# A Three-Helix Minibinder on Legionella Pteridine Reductase

The target is pteridine reductase from Legionella, and its sequence is: MQSDNKIALVTGGAKRVGRSIVEKLAQNGYDVVINHHASDEQSQEVKQLVEQFGRRCLVVKADIQSPQAVHDMFLAIQQYFGRIDLLVNSASLYVSHSFPCDDFQPLYDSFGVAVYGSLYCANEAAKIMLPQGNGAIINIIDLFAFYPCKNMMFHGISKAALASLTQYLAVELGPTIRVNAIAPGPVLPPEQYSAERQIKSAERTLLKRWGKPEDVANAVLYLAEAEYVTGDIIFVDGGSHINIVEH

The binder starts from this design: SAIEEIMELGKRAHNTDDDDEMYALLDQAHDIVDEMKENGDDEDDVDEAEELVYATVKLVQLN

Modelled complex:
């Protein structure tokens, strides 16, 4: 009996939203590759959880800003699994800054991970997916790609570039590979928030509540299997991006 | 400045592997805004800091 397990790579899959994506995929028939840069302990914890669901898990430490590190990661995936069905580009860096600024390193860092790293991963994934005759790529972007926020310009424009890259990849890699994006809103409420603070921050959404990381993970699963959806962006934000009163 | 302090707290919150520490750092960012309000700081400065804290909380949720 040949295994029917699908193989997913999740970049930045060791914690927070990326971890929830890994967990949801493992619960839904995926063997998982977790990429991380500096989350050794967390990645091993998530690996154990994936294995408790009865799935195989490969953990790969790699800085996706390096095309050589990405290439070596995909060689390891090919050797271990022999295929890849889903790439989720979820890795992100925190960047904030004043503007005008004296230092553009945060700009280069944000583009290096969100744009170049996602592109390098998509390029290597496509080399495997095209001969397979199937594949899906999902890019985790941000509302700030379209709805500017002070002090987040470099992050915002890198996520806007990733949104555009999503569409270009969909054109380039269709019909074989579908490529979509998810723009998350507020989905990880701080647990120490008072009831008053949670209510106040939730008013930024039309649904008047925070989402959960699982809401993003559910959208990943939908897009992974939605055979007539490509080149699209799904907002998972409780309607926050169109809440005129808060903007 | 308050803005610089909030940005530093967000960077630490993003980089920590300890969820309790992450939440404590984000609470400290909110405390800065609360202190600005108690001190009677300029309303526009308070609004800017509050928007930054909200944006920081959202950004930290990404890996």
């Amino acid at each position: 009996m040949q295994s029917d397990n699908k193989i997913a790579l999740v970049t930045g899959g060791a914690k927070r939203v990326g971890r929830s994506i890994v967990e949801k995929l493992a619960q839904n028939g995926y063997d998982v590759v977790i990429n991380h840069h500096a989350s050794d302990e967390q990645s091993q914890e998530v690996k154990q959880l994936v294995e408790q669901f009865g799935r195989r898990c490969l953990v790969v430490k790699a800085d996706i800003q390096s095309p050589q590190a990405v290439h070596d990661m995909f060689l390891a995936i090919q050797q271990y699994f022999g295929r890849i069905d889903l790439l989720v580009n979820s890795a992100s860096l925190y960047v904030s800054h004043s503007f005008p600024c004296d230092d553009f390193q945060p700009l280069y860092d944000s583009f290096g991970v969100a744009v170049y790293g996602s592109l390098y991963c998509a390029n290597e994934a496509a080399k495997i997916m095209l001969p397979q005759g199937n594949g899906a790529i999902i890019n985790i972007i941000d509302l700030f790609a379209f709805y500017p926020c002070k002090n987040m310009m470099f992050h915002g424009i890198s996520k806007a570039a990733l949104a555009s890259l999503t569409q270009y990849l969909a054109v380039e890699l269709g019909p074989t590979i579908r490529v979509n994006a998810i723009a998350p809103g507020p989905v990880l409420p701080p647990e120490q928030y008072s009831a008053e603070r949670q209510i106040k921050s939730a008013e930024r959404t039309l649904l008047k509540r925070w989402g959960k990381p699982e809401d993003v993970a559910n959208a990943v699963l939908y897009l992974a299997e939605a055979e007539y959806v490509t080149g699209d962006i799904i907002f998972v934000d409780g309607g926050s991006h169109i809440n005129i009163v808060e903007h | 400045s308050a803005i610089e302090e909030i940005m530093e707290l967000g960077k630490r919150a993003h980089n920590t592997d300890d969820d309790d520490e992450m939440y404590a750092l984000l609470d400290q960012a909110h405390d800065i805004v609360d202190e600005m309000k108690e001190n009677g700081d300029d309303e526009d400065d308070v609004d800017e800091a509050e928007e930054l804290v909200y944006a920081t909380v959202k950004l930290v949720q990404l890996n």

Every structure here is a computed model, and every statement about stronger or weaker binding is inferred from such models; nothing has been measured.

## Helix 1 and the loop that follows it

How does the variant with M to Q at position 7 and D to N at position 17 stack up against the template, which for now is the starting design?

Result: It is predicted to bind better, and it becomes the new template. In helix 1, M7 packs on the target's S96 and H97; Q7 gives up H97 but adds a hydrogen bond to S96. In the loop, D17 forms a salt bridge with the target's K15. N17 trades that for side-chain hydrogen bonds to K15, S39, Q42 and the backbone of A38, while its own backbone keeps its bond to Q42. A neutral amide probably suits this mixed polar pocket better than a lone negative charge, though the step doesn't separate the two substitutions.

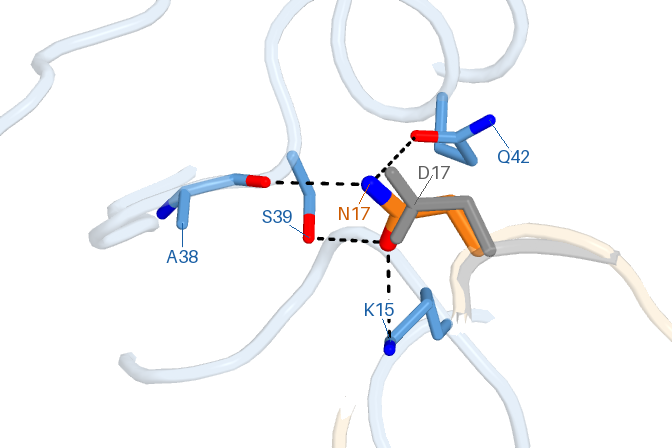
D17N in the loop after helix 1, with the old side chain in gray, the new one in orange and the target's K15, A38, S39 and Q42 in blue. In every panel, a dashed line is a polar contact in that particular model; only those that persist from model to model count as bonds in the text.

Does H to Y at position 14, near the end of helix 1, do anything to binding at all?

Result: Yes, the prediction is that it weakens it, so the template stays. Both side chains pack on the target's L93 and Y94. Y14 even adds side-chain hydrogen bonds to the backbone of S92 and L93. But H14's backbone bonds to K15 and R16 disappear, and nearby N17 loses its side-chain bonds to A38, S39 and Q42. The larger ring may shift the end of the helix slightly, costing more than the new bonds return.

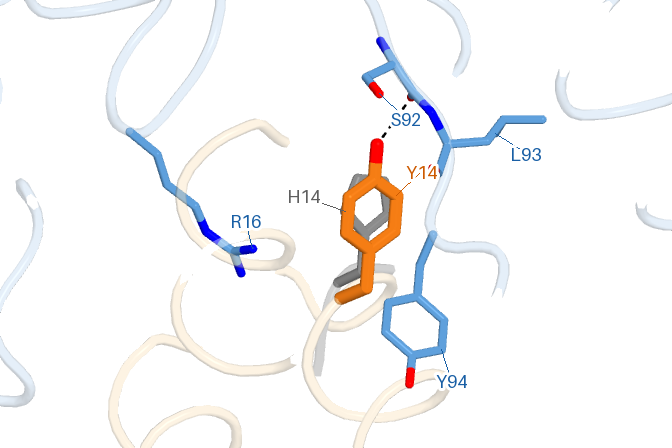
H14Y beside the target's R16, S92, L93 and Y94.

Would a variant with I to A at position 3 and H to F at position 14 be preferred over the template for engaging the target?

Result: No, the template is predicted to bind better and is kept. I3 sits at the edge of the interface, only grazing the target's S98 and N151, and A3 reaches nothing steadily. F14 still packs on L93 and Y94 and keeps a backbone bond to R16, but the one to K15 goes. N17 again loses bonds, this time to A38, S39 and, through its backbone, Q42. As with tyrosine, a ring bulkier than histidine's may disturb this tight corner, but the change at position 3 could also contribute.

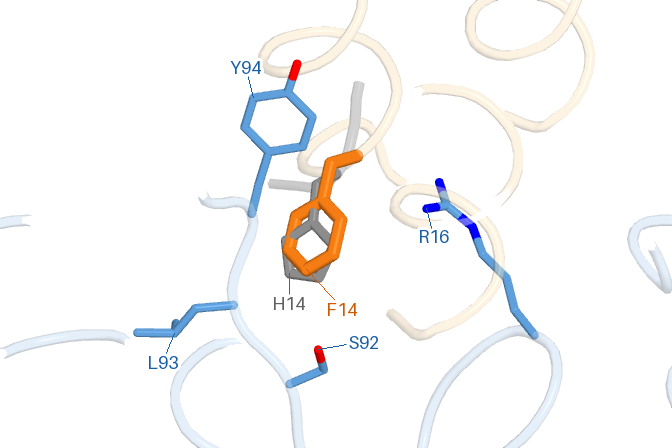
H14F beside the target's R16, S92, L93 and Y94.

## The start of helix 2 and the inner side of helix 1

True or false: relative to the template, M to F at position 22 would favor binding to the target.

Result: False; it is predicted to disfavor binding, and the template is unchanged. M22, early in helix 2, packs on the target's R16, and so does F22. The losses are elsewhere: N17's side-chain bond to Q42, Y23's packing on E191 and V57's packing on P190. A stiff ring may be harder to fit here than methionine's flexible chain, but the direct contact alone doesn't explain the result.

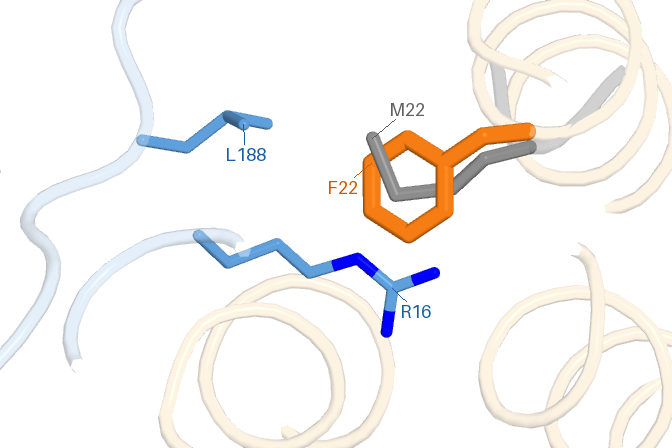
M22F in helix 2, near the target's R16 and L188.

What's the binding verdict on K to Q at position 11 together with A to L at position 13, both in helix 1?

Result: Unfavorable: weaker binding is predicted, and the template carries on. K11 packs on the target's Y94, whereas Q11 only grazes it. A13 offers a backbone hydrogen bond to R16, and L13 has no steady contact. The neighboring backbone bonds from H14 to K15 and R16, and from T16 to K15, vanish too. Leucine's extra bulk may hold the helix off the target, though the shorter side chain at position 11 may matter as well.

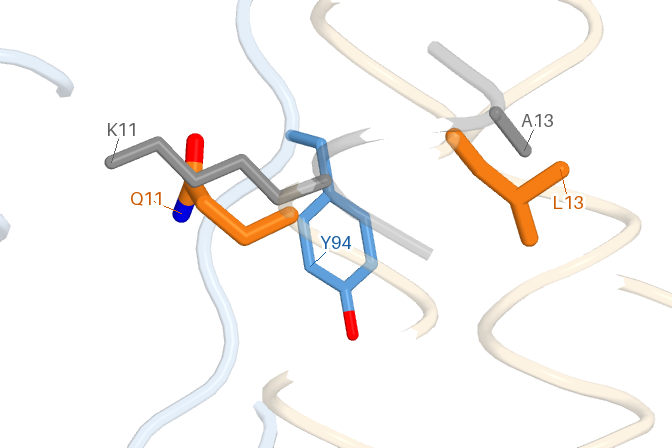
K11Q and A13L in helix 1, with the target's Y94.

## Helix 3 and its neighbors

How does the variant with E to R at position 50 and A to P at position 55 stack up against the template?

Result: Far behind it, by prediction, so the template stands. In the template, E50 makes a salt bridge with the target's K200, and A55 packs on F144 and M152. The model doesn't settle on a trustworthy placement for the variant, so there are no new contacts to compare. Proline tends to kink a helix, and position 55 lies well inside helix 3, so that is a likely cause; arginine also puts a positive charge near K200, and the step can't weigh one against the other.

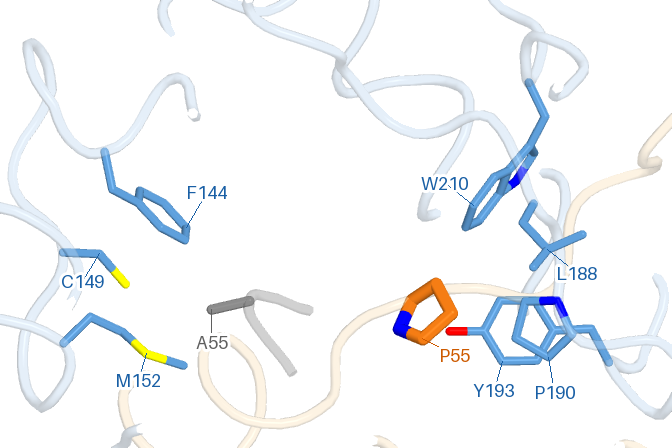
A55P laid onto the earlier design's pose, near the target's F144, C149, M152, L188, P190, Y193 and W210.

Does combining Q to M at position 7 with Q to G at position 61 do anything to binding at all?

Result: Yes, it is predicted to weaken it, and the template remains. M7 packs on the target's S96, H97 and N151 but loses the hydrogen bond to S96. Near the end of helix 3, Q61 pairs backbone to backbone with V17, packs on V17 and L188, and sends its side chain to the backbone of G185, V187 and L188. G61 only grazes the target. Glycine has no side chain to make those bonds, which probably hurts, although position 7 changes at the same time.

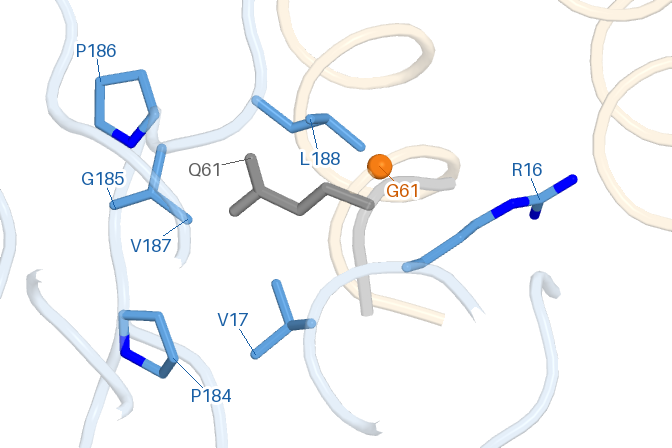
Q61G near the end of helix 3, with the target's R16, V17, P184, G185, P186, V187 and L188.

Would a variant with Q to T at position 7 and N to I at position 17 be preferred over the template for engaging the target?

Result: No, the template is predicted to bind better and is retained. T7 keeps both the hydrogen bond to the target's S96 and the packing on it. I17 is another matter: it still packs on Q42, but every hydrogen bond N17 makes to K15, A38, S39 and Q42 is gone. An isoleucine side chain can't hydrogen-bond, so it is a poor match for this polar pocket and the likelier source of the loss, though the pair is not separated.

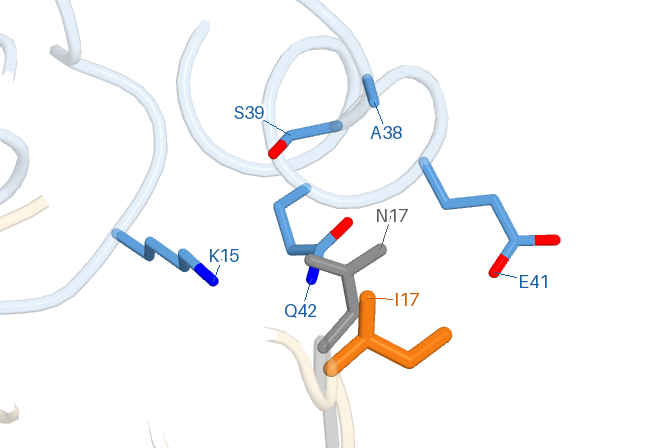
N17I in the loop, surrounded by the target's K15, A38, S39, E41 and Q42.

True or false: relative to the template, Q to L at position 7 with Y to K at position 54 would favor binding to the target.

Result: False; the pair is predicted to disfavor binding strongly, and the template holds. Before the change, Q7 hydrogen-bonds to the target's S96, and Y54, in helix 3, packs on R204. Afterward the model finds no dependable placement, so the new contacts can't be read. Lysine brings a positive charge up to the positively charged R204, a plausible source of trouble, but L7 also gives up a polar partner for S96.

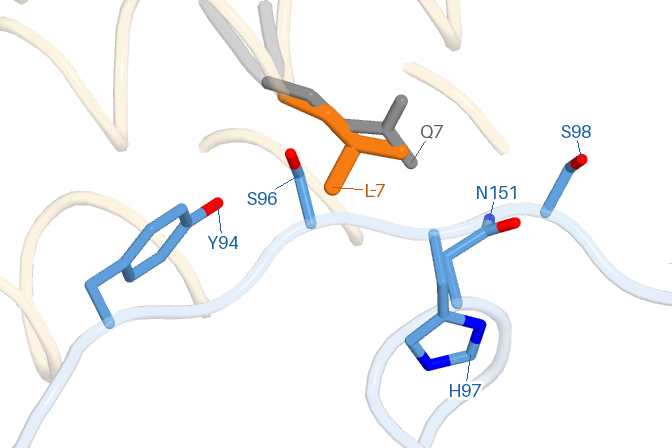
Q7L in helix 1, near the target's Y94, S96, H97, S98 and N151.

What's the binding verdict on Q to K at position 61, this time with nothing else changed?

Result: Unfavorable: weaker binding is predicted, and the template stays in place. K61 still packs on the target's L188, but it loses the backbone pairing with V17 and the side-chain bonds to the backbone of G185, V187 and L188. Packing by Y23 on E191 and by V57 on P190 also fades. A charged amine seems unable to stand in for glutamine's neutral amide here.

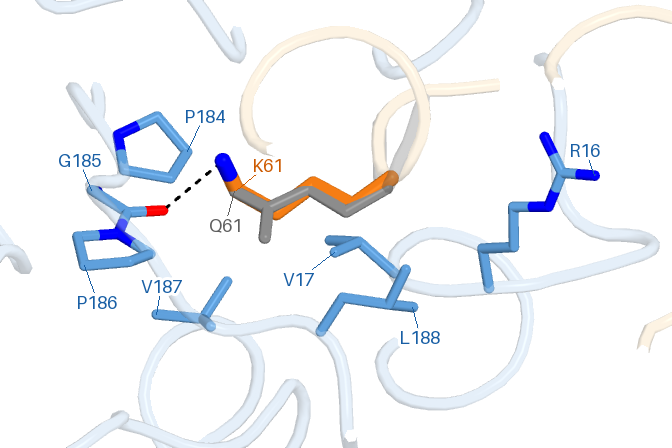
Q61K beside the target's R16, V17, P184, G185, P186, V187 and L188.

## The outer face and far end of helix 3

How does the variant with Y to W at position 54 and K to V at position 58 stack up against the template?

Result: Ahead of it, by prediction, and it becomes the new template. W54 packs on the target's R204, as Y54 does. K58 makes a salt bridge with D142 and packs on F144, G185 and P186; V58 gives up the salt bridge and P186 but still packs on F144 and G185. The gain may come from a broader aromatic surface at 54, a greasier side chain at 58, or both; the step doesn't say which.

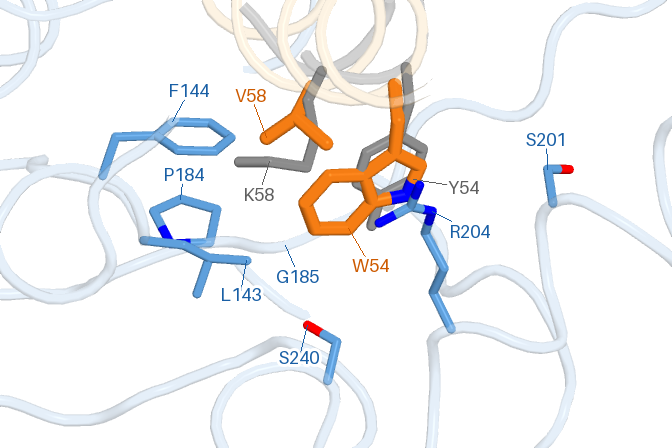
Y54W and K58V in helix 3, with the target's L143, F144, P184, G185, S201, R204 and S240.

Does D to E at position 27 with V to A at position 60 do anything to binding at all?

Result: Not really; it is predicted to be about neutral, so the template is kept. In helix 2, E27 holds the same salt bridge to the target's R197 as D27, as expected when the charge is unchanged. In helix 3, A60 keeps its backbone bond to R16 but is too small to pack on Y94 as V60 does. Elsewhere, D31 loses its salt bridge to R197 while E48 gains one to K150, so gains and losses may roughly cancel.

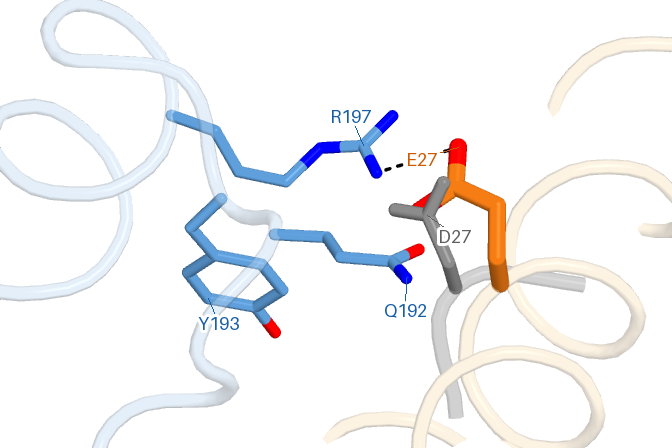
D27E in helix 2, facing the target's Q192, Y193 and R197.

Would the L to I variant at position 59 be preferred over the template for engaging the target?

Result: Yes, it is predicted to bind better, and it is the template from here on. The residue's own contacts don't explain why: both side chains pack on the target's Y94, F144, M152 and H155. What changes is nearby. L62 gains backbone pairing with V17 and G18, and E48 gains a salt bridge to K150, while H14 loses side-chain bonds to the backbone of S92 and Y94. Isoleucine's different shape may let the end of helix 3 settle better, but that is tentative.

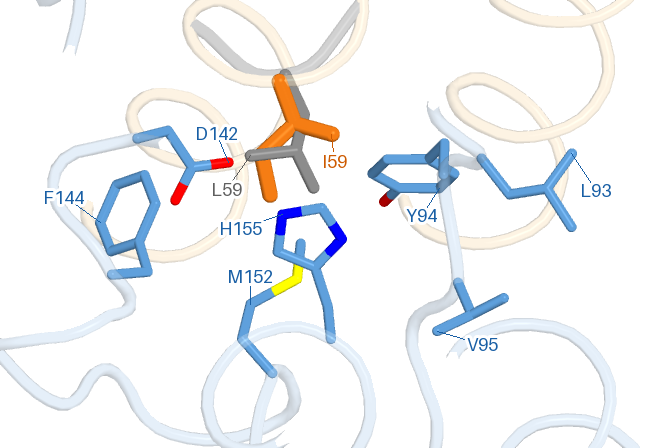
L59I in helix 3, among the target's L93, Y94, V95, D142, F144, M152 and H155.

## Helix 1 against the middle of helix 3

True or false: relative to the template, I to V at position 6 would favor binding to the target.

Result: False; binding is predicted to be essentially unaffected, and the template stays. I6 only grazes the target's Y94, and V6 does the same. The two side chains are similarly greasy and differ little in size, so a small change at the edge of the contact plausibly matters little.

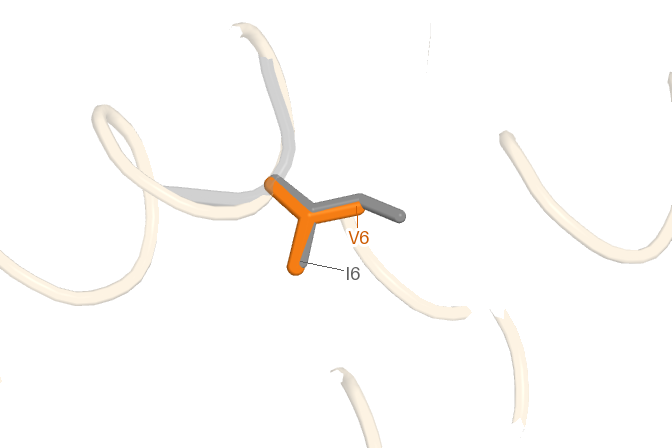
I6V in helix 1, where no target residue is close enough to be drawn.

What's the binding verdict on G to P at position 10 combined with A to L at position 55?

Result: Unfavorable: much weaker binding is predicted, and the template is untouched. G10, inside helix 1, only grazes the target's Y94, while A55 packs on F144 and M152. The model gives no reliable placement for the variant, so its contacts can't be described. Proline within a helix is again a likely cause, but leucine may also be too large for the space alanine fills, and the two aren't told apart.

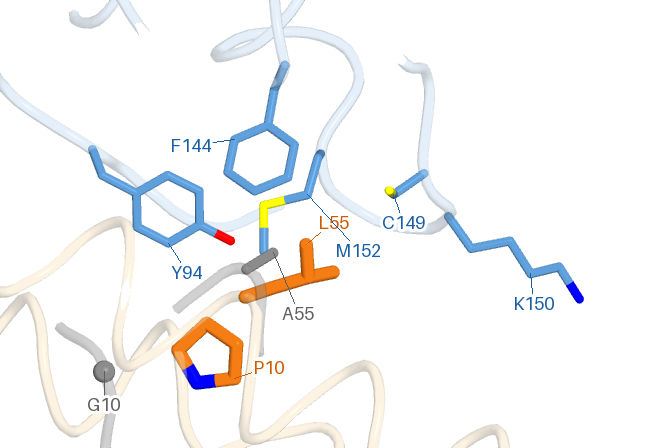
G10P and A55L, with the target's Y94, F144, C149, K150 and M152.

How does the L to I variant at position 52 stack up against the template?

Result: Roughly level, by prediction, so the template is kept. L52 packs on the target's M152, whereas I52 packs on neighboring N151. A55 picks up packing on C149, and E48 loses a hydrogen bond to N151. Two greasy side chains of equal size seem to be interchangeable here.

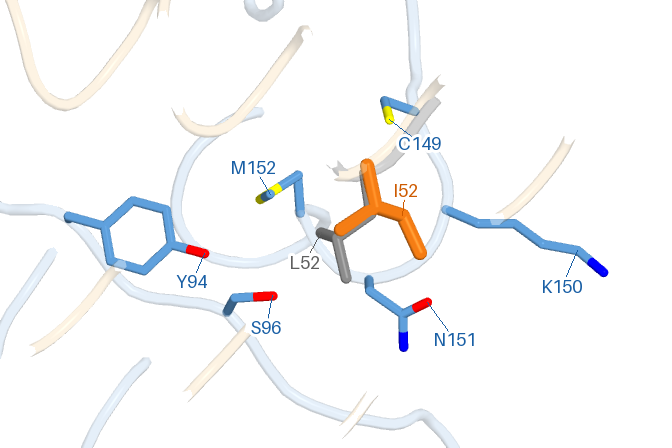
L52I in helix 3, near the target's Y94, S96, C149, K150, N151 and M152.

## Helix 2 and the outer edge of helix 3

Does Y to F at position 23 together with E to F at position 50 do anything to binding at all?

Result: Yes, it is predicted to strengthen it, and the variant replaces the template. Y23 packs on the target's P190 and Q192; F23 leaves Q192 but packs on L188, P189, P190 and E191. F50, like E50, only grazes K200 and R204, and it now brushes S201 too. Nearby, L26 packs on P190 and D19 forms a salt bridge with R16, while H30 loses a hydrogen bond to Y193. Without its hydroxyl, the ring at 23 may sit more comfortably against leucine and proline, though a share of the gain could belong to position 50.

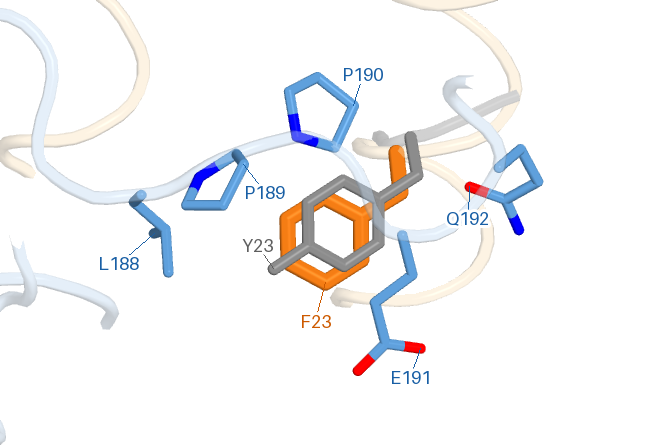
Y23F in helix 2, against the target's L188, P189, P190, E191 and Q192.

## The finished interface

That last variant is the best design overall, and it is predicted to bind far better than the starting design. Its sequence is: SAIEEIQELGKRAHNTNDDDEMFALLDQAHDIVDEMKENGDDEDDVDEAFELVWATVVIVQLN

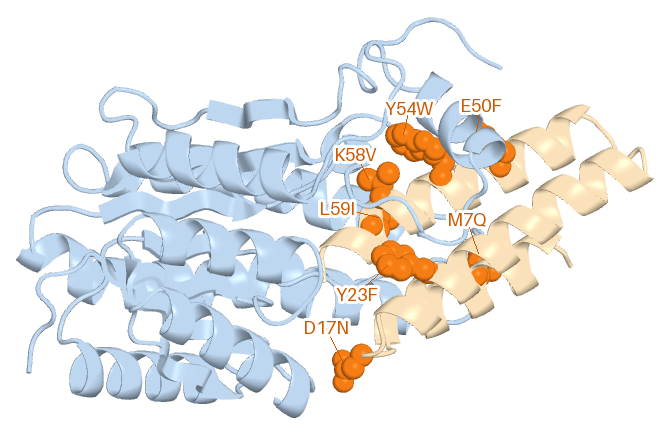
The whole final complex, with the target in pale blue, the binder in pale orange and the side chains that differ from the start as orange spheres.

## What this target wants from a binder

The predictions favor a binder that matches each patch of the target in kind. The end of helix 3 carries much of the interface. Position 61 wants glutamine, whose side chain reaches the backbone of G185, V187 and L188; lysine alone weakens the prediction, and glycine does so in a pair. Beside it, L62 packs on V17, S92, I140 and P184 and pairs with V17 and G18 through its backbone, although it is never varied.

The target's greasy surface around Y94, F144 and M152 calls for greasy side chains of fitting size. Isoleucine is favored over leucine at 59, while 52 accepts either. At 55, alanine is the safe choice: both replacements fare much worse, but each comes with another substitution.

Position 54 seems to want a large aromatic residue against R204, and 58 seems to tolerate valine, though these two improve together. Phenylalanine at 23 suits the stretch from L188 to E191, again with its partner's share unknown.

The loop wants polarity without bulk. Asparagine at 17 bonds with K15, A38, S39 and Q42, and isoleucine there loses those bonds. At 7, glutamine partners S96, but every test of it is paired. Histidine at 14 is favored over larger rings, and methionine at 22 over phenylalanine.

Acidic residues in helix 2 suit the target's R197. D27, D31 and D34 all form salt bridges to it in the final model, and glutamate at 27 keeps that bridge. In helix 3, E48 faces K150 and E51 faces R204.

The predictions advise against proline inside a helix and against new positive charge near K200 and R204. Both appear only in variants that fare much worse, but always alongside another change, so they are sensible cautions and not isolated effects.